The site on this DUF1934 domain-containing protein from an Oscillospiraceae bacterium posed a mixed chemical problem. A binder had to satisfy the backbone hydrogen-bonding groups of an acid-rich strand while fitting against the aliphatic and aromatic side chains nearby. All structures and binding outcomes reported here were computed, not measured.

Target sequence: MMKDVIIKIKGTQGIDGEQDEIELTTDGRFGKRGDSYYMTYDESAMLGMDSVKTSIYIKPDNSVILQRTGAVESRLVVESGKRSSCYYNTAQGELIIGIFGETVKTELGLNGGKIHMCYTVDSNLKLISRNTVDITVREV

Starting minibinder, 67 residues: MQTIRRKLSKVTEERFERIKKELREYLIEERGLTEEEAERLVKIIENDVTLGPFPGMFEAILEFLKQ

Structure prediction before any mutation:
């Protein structure tokens, strides 16, 4: 059963000594399906993403999957202590990158909670950035 | 209702502009896209990676394409 929630996502990235920050607050849906948690929200039409839905799945082993569908299709997986190959699928081709999960911590229940992730991004094992993502989900 | 806040350094903004130019040139020269097709794809990728909760992906995509 999905509930109306407010999702706040704060991401940081560290590249070459620079640290940048992006924060999104949005309406969305959140629920539990089996032993996994699930949230979804629509991307902003003002930013050219009006045909894209973002879904975030949190499995019981603390793997986190970010999936985009619609005009952009992608699947990103963050698994603590593991490297995953992730893709973007566009009309002009498929792009593959590496994600290594350093830390994934979740405190989730039926009414929402928090997710913290720290991971690196690479291209063919060349380190590009070290990122953090903090997600807060609150019932409306 | 959505709100988006960004705190990006001037260095990061200049890096994004450089990467967008490099990606556009790669798509035209190596993948055979028209200028219009390349610009559309760069904008879609830029919006996807800079608006999502996983920053830094735009640079990773560019590095992947350059191999």
């Amino acid at each position: 059963m999905m509930k109306d929630v407010i999702i706040k996502i704060k991401g940081t990235q560290g590249i070459d000594g620079e640290q940048d920050e992006i924060e999104l607050t949005t309406d969305g849906r959140f629920g539990k399906r089996g032993d996994s948690y699930y949230m979804t929200y629509d991307e902003s039409a003002m930013l050219g993403m009006d045909s894209v839905k973002t879904s975030i799945y949190i499995k019981p082993d603390n793997s986190v999957i970010l999936q985009r569908t619609g005009a952009v299709e992608s699947r990103l997986v963050v698994e603590s202590g593991k490297r995953s190959s992730c893709y973007y699928n566009t009309a002009q081709g498929e792009l593959i990158i590496g994600i290594f999960g350093e830390t994934v911590k979740t405190e989730l229940g039926l009414n929402g909670g928090k997710i913290h992730m720290c991971y690196t991004v690479d291209s063919n094992l060349k380190l590009i950035s070290r990122n953090t993502v903090d997600i807060t989900v609150r019932e409306v | 209702m959505q709100t988006i806040r960004r705190k990006l350094s001037k260095v990061t903004e200049e890096r994004f502009e450089r990467i967008k130019k490099e990606l556009r040139e790669y798509l035209i020269e190596e993948r055979g896209l028209t200028e219009e097709e390349a610009e559309r794809l760069v904008k879609i990728i830029e919006n996807d990676v800079t608006l999502g909760p996983f920053p830094g992906m735009f640079e990773a995509i560019l590095e992947f394409l350059k191999q």

In the starting model, the binder's strand paired with target E21, E23 and T25. The loop after helix 2 reached target R68 and L66, and helix 3 lay across target Y88, L95 and I97.

The strand edit T3I left computed binding about level and was not kept. Both residues made the same backbone hydrogen bond with target T25, which requires no particular side chain.

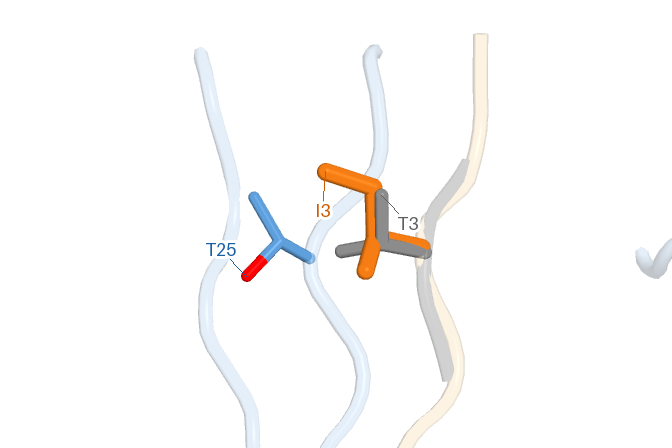
T3I beside target T25, with the old side chain gray, the new one orange and the target blue. The close-ups each come from a single predicted structure, whose polar contacts are dashed; the text counts only contacts that most of the models share.

I45R in helix 2 with I61N in helix 3 was predicted to be tolerated, but was not adopted. R45 reached target T90, where isoleucine had lacked a steady partner, while N61 traded nonpolar contact with target Y88 and L95 for a glancing touch on L95. The effects may have offset each other.

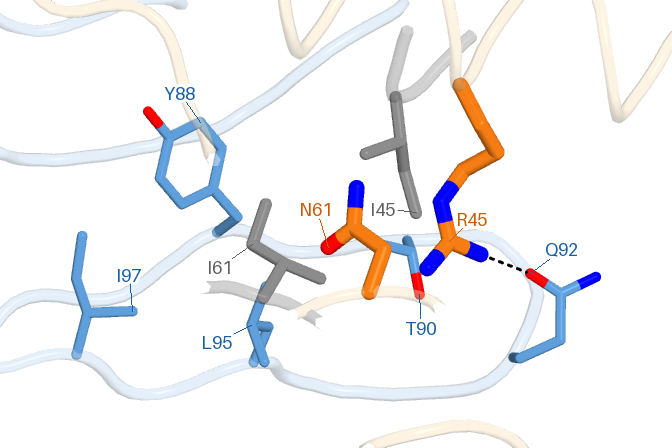
I61N and I45R with target Y88, T90, Q92, L95 and I97.

Combining M1Y at the N-terminus with E63D in helix 3 made no appreciable difference by the score. Y1 still bonded to target D27 through its backbone, and the shorter D63 preserved the salt bridge to target K126. The starting design remained the running best.

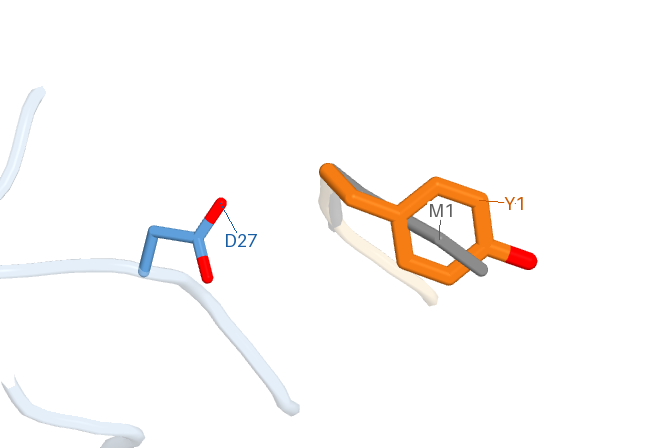
M1Y next to target D27.

R6E in the strand and D48I in the loop after helix 2 gave a predicted loss. R6 had rested against target I22, and D48 had formed a salt bridge with target R68. The variant could not be placed reliably, so the missing salt bridge and the added negative charge near an acidic strand were only possible causes.

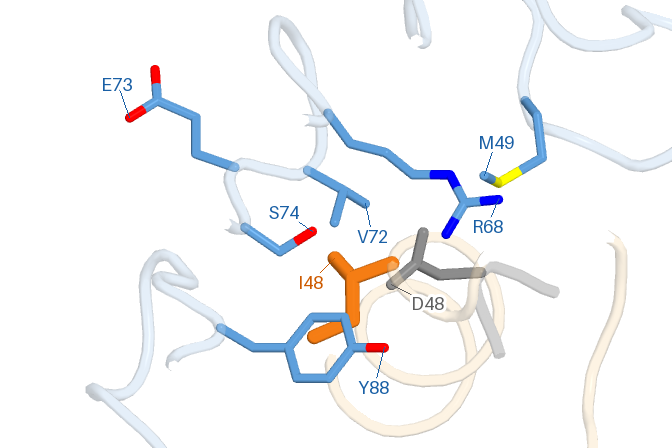
D48I laid onto the earlier pose, near target R68, V72 and Y88.

The helix 3 edits P55H and M57F were neutral by the score and were set aside. P55 had contacted target Q13 and N131, and M57 target Y88 and I97. The new pose was too uncertain to show what either replacement ring did.

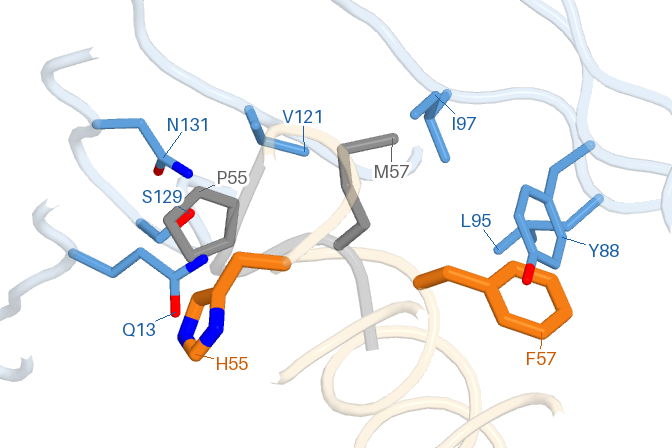
P55H and M57F among target residues including Q13, Y88, I97 and N131.

With T3N in the strand and A60V in helix 3, computed binding hardly moved, and neither edit was retained. N3 kept the backbone bond to target T25. The larger V60 settled against target L95 and I128, but elsewhere binder E63 lost its salt bridge to target K126.

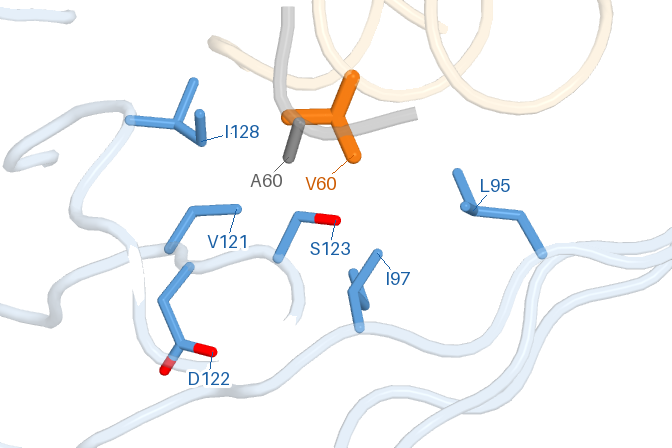
A60V near target L95, I97, V121 and I128.

M57F paired with F64N, both in helix 3, produced a large predicted gain and became the running best. F57 lay against target Y88 and L95, where methionine had met Y88 and I97. N64 kept the contact with target L95 and added a hydrogen bond to the target E94 backbone, which a phenylalanine side chain cannot make. The pose shifted, bringing binder V49 onto target I9 and I22 and binder T50 onto target L66. Since M57F had brought no gain alongside P55H, the benefit could not be assigned to it alone.

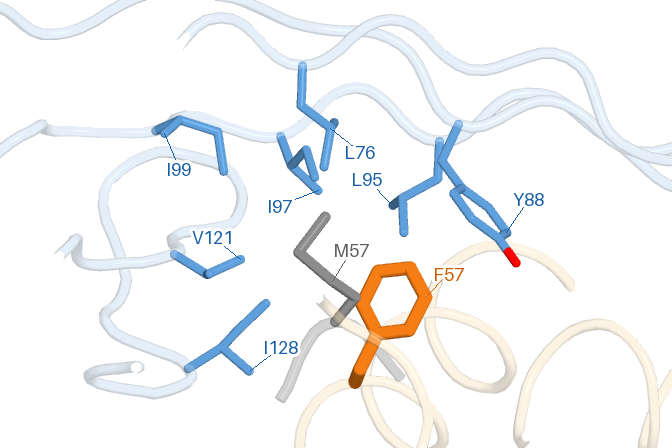
M57F with target residues including L76, Y88, L95 and I97.

The loop edit L51G was predicted to weaken binding greatly and was rejected. In the running best, L51 sat among target L76, Y88, I97 and V121, whereas glycine only grazed target E43 in a shifted pose. This single edit suggested that filling the hydrophobic cluster anchored the loop, although glycine's flexibility may also have contributed.

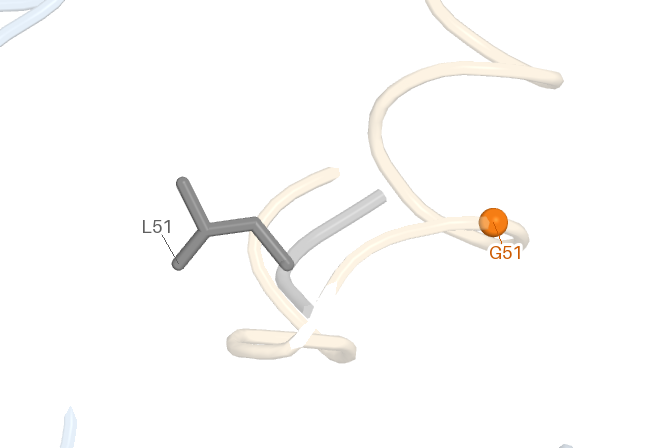
L51G, with the old binder laid onto the new pose.

K43R in helix 2 had little effect on the score and was dropped. Lysine had only brushed target M46 and L47, and arginine, with the same charge, stayed at the fringe of L47.

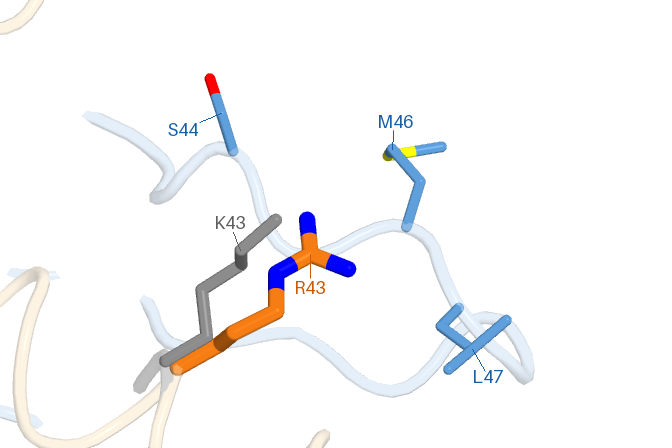
K43R near target S44, M46 and L47.

A variant carrying R5E in the strand and I44A in helix 2 scored about level with the running best and did not replace it. E5 kept the backbone bond to target E23 but brought like charges together. A44 gave up contact with target V72 and bonded through its backbone to target R68, while binder K7 gained a possibly compensating salt bridge to target E21.

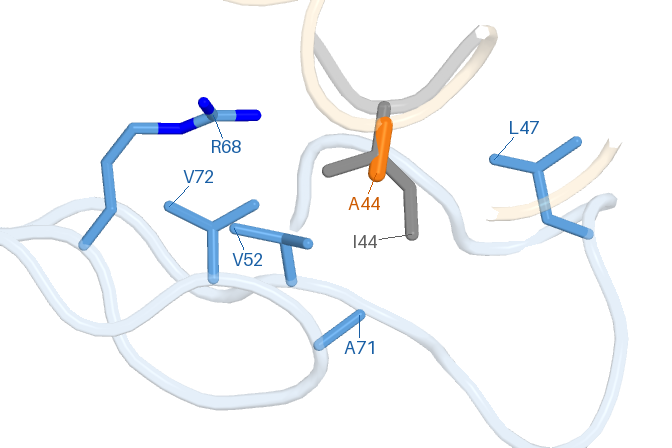
I44A with target L47, V52, R68, A71 and V72.

Computed binding went down sharply with T12V in helix 1 and F57Y in helix 3, and both were discarded. Valine still touched target D20 but lacked the hydroxyl that had hydrogen-bonded to it. Y57 kept target L95 but lost Y88, perhaps because its hydroxyl suited the nonpolar surroundings poorly. Binder N64 also lost its bond to target E94.

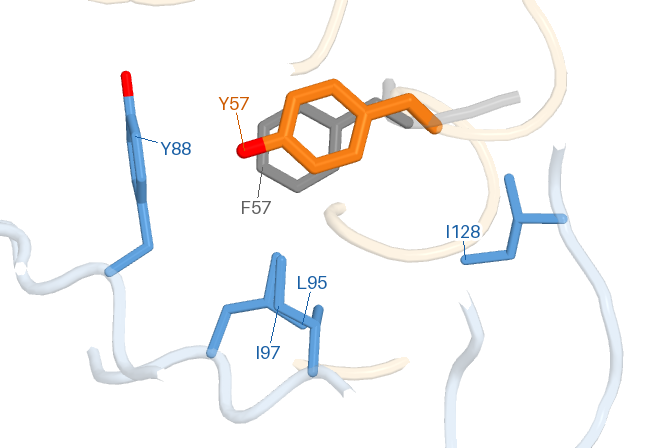
F57Y beside target Y88, L95, I97 and I128.

The helix 2 pair R40K and N47D was far inferior by the score. R40 and N47 had made only marginal contact with target D50 and E43, respectively, and their replacements engaged the target no better, so local contacts did not explain the result. The pose did shift, separating binder L41 from target T90 and binder V49 from target I9.

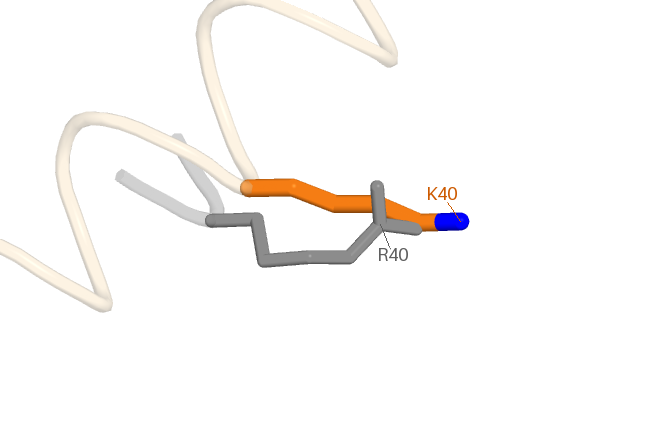
R40K, with the old binder superimposed on the new pose.

R5E in the strand together with P53A in the loop was predicted to be advantageous, and both edits were carried forward. E5 retained the backbone bond to target E23 despite their like charges, and alanine leaned on target I22 as proline had. The contacts offered no explanation. Releasing proline's backbone constraint may have helped, but P53A was never tested alone.

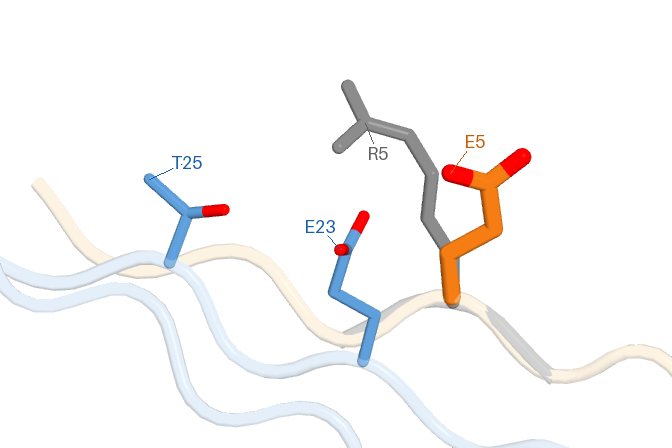
R5E alongside target E23 and T25.

Q2I in the strand with L65Q in helix 3 was predicted to be severely damaging. Isoleucine stayed against target L24 and T26 but could not reproduce glutamine's hydrogen bonds to target T26 and the backbone of D42 and S44. Position 65 left target Q92 for L95 and the I96 backbone as the pose moved. The lost polar network was a plausible cause, though not an isolated one.

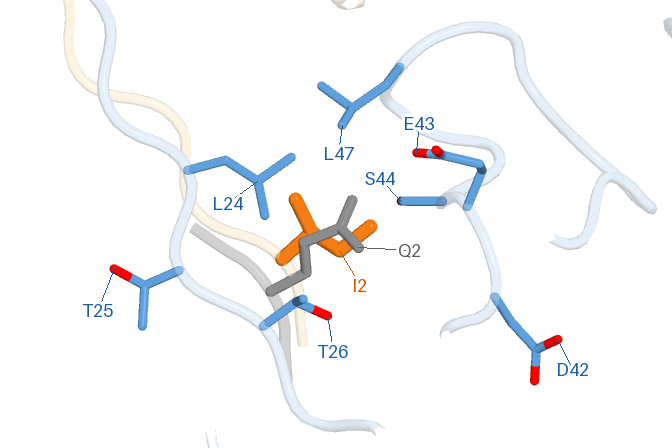
Q2I among target residues including L24, T26, D42 and S44.

A large predicted loss followed E5D in the strand and T50S in the loop. D5 kept the backbone pairing with target E23. T50 had touched target L66 and bonded through its backbone to target Y119 and N131, whereas S50 met target I9 and R68 in an altered pose. Threonine's methyl group may have helped seat the loop, although E5D could have shared responsibility.

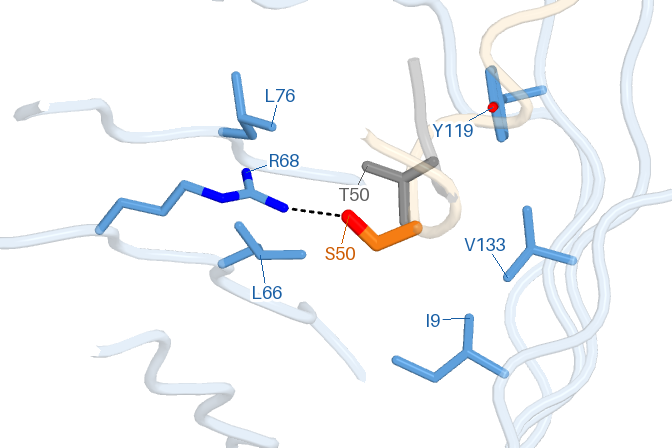
T50S near target I9, L66, R68 and Y119.

N64Y in helix 3 was predicted to be tolerated, leaving the running best unchanged. Like asparagine, tyrosine contacted target L95 and hydrogen-bonded to the target E94 backbone, suggesting that these interactions mattered more than side-chain size.

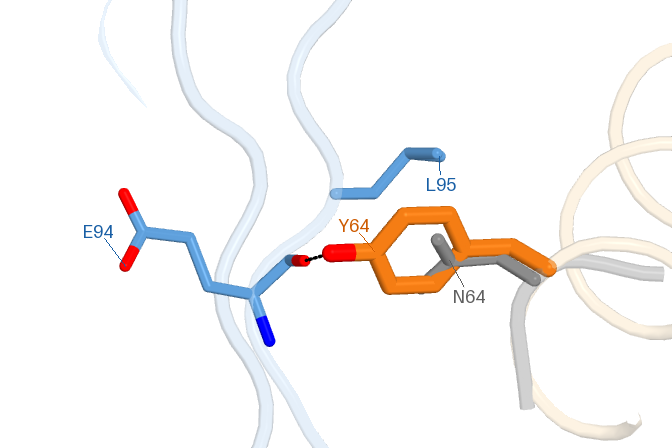
N64Y beside target E94 and L95.

The strand edit K7R brought neither a predicted gain nor a loss and was not kept. Arginine preserved both the positive charge and the backbone bond to target E21.

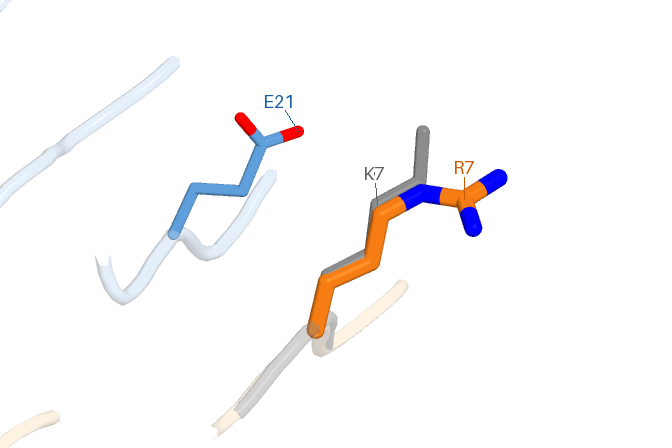
K7R next to target E21.

V49P in the loop was predicted to strengthen binding and was adopted. Proline kept valine's contacts with target I9 and L24 but not I22, and binder R40 and I44 gained contacts with target D50, the former a salt bridge. The ring may have held the loop in a favorable shape while still offering a nonpolar surface.

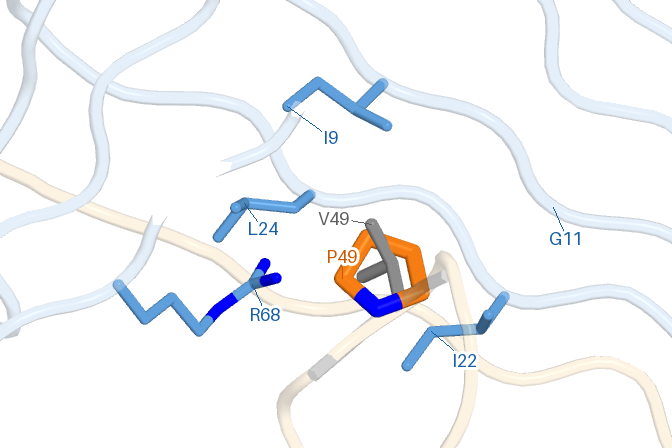
V49P with target I9, G11, I22, L24 and R68.

The overall best design carried R5E, V49P, P53A, M57F and F64N. It was far superior to the start by the score, and its interface was modelled with confidence.

Final sequence: MQTIERKLSKVTEERFERIKKELREYLIEERGLTEEEAERLVKIIENDPTLGAFPGFFEAILENLKQ

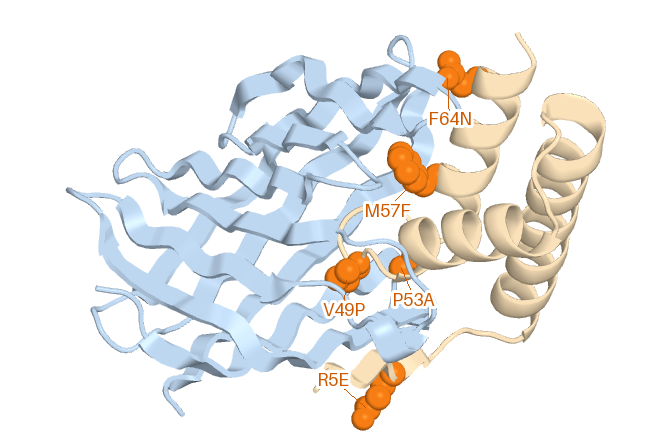
The whole final complex, with the target pale blue, the binder pale orange and side chains that differ from the start as orange spheres.

Overall, the predictions favored a binder that paired its strand with target E21 to D27 and seated a loop on the target's nonpolar side chains. The clearest need was a bulky hydrophobic residue at binder position 51, facing target L76, Y88, I97 and V121, and proline was preferred to valine at 49. Evidence from paired edits also favored threonine at 50, alanine at 53, phenylalanine at 57 and a hydrogen-bond donor at 64. With the same caveat, it supported keeping binder Q2, T12 and D48 as polar partners for target T26, D20 and R68, respectively.

Binder positions 3, 5 and 7, which paired through the backbone, accepted some variation, as did the peripheral position 43. The predictions argued against removing the side chain at 51 and, less directly, against adding a hydroxyl at 57, making the three polar partners hydrophobic, or combining R40K with N47D.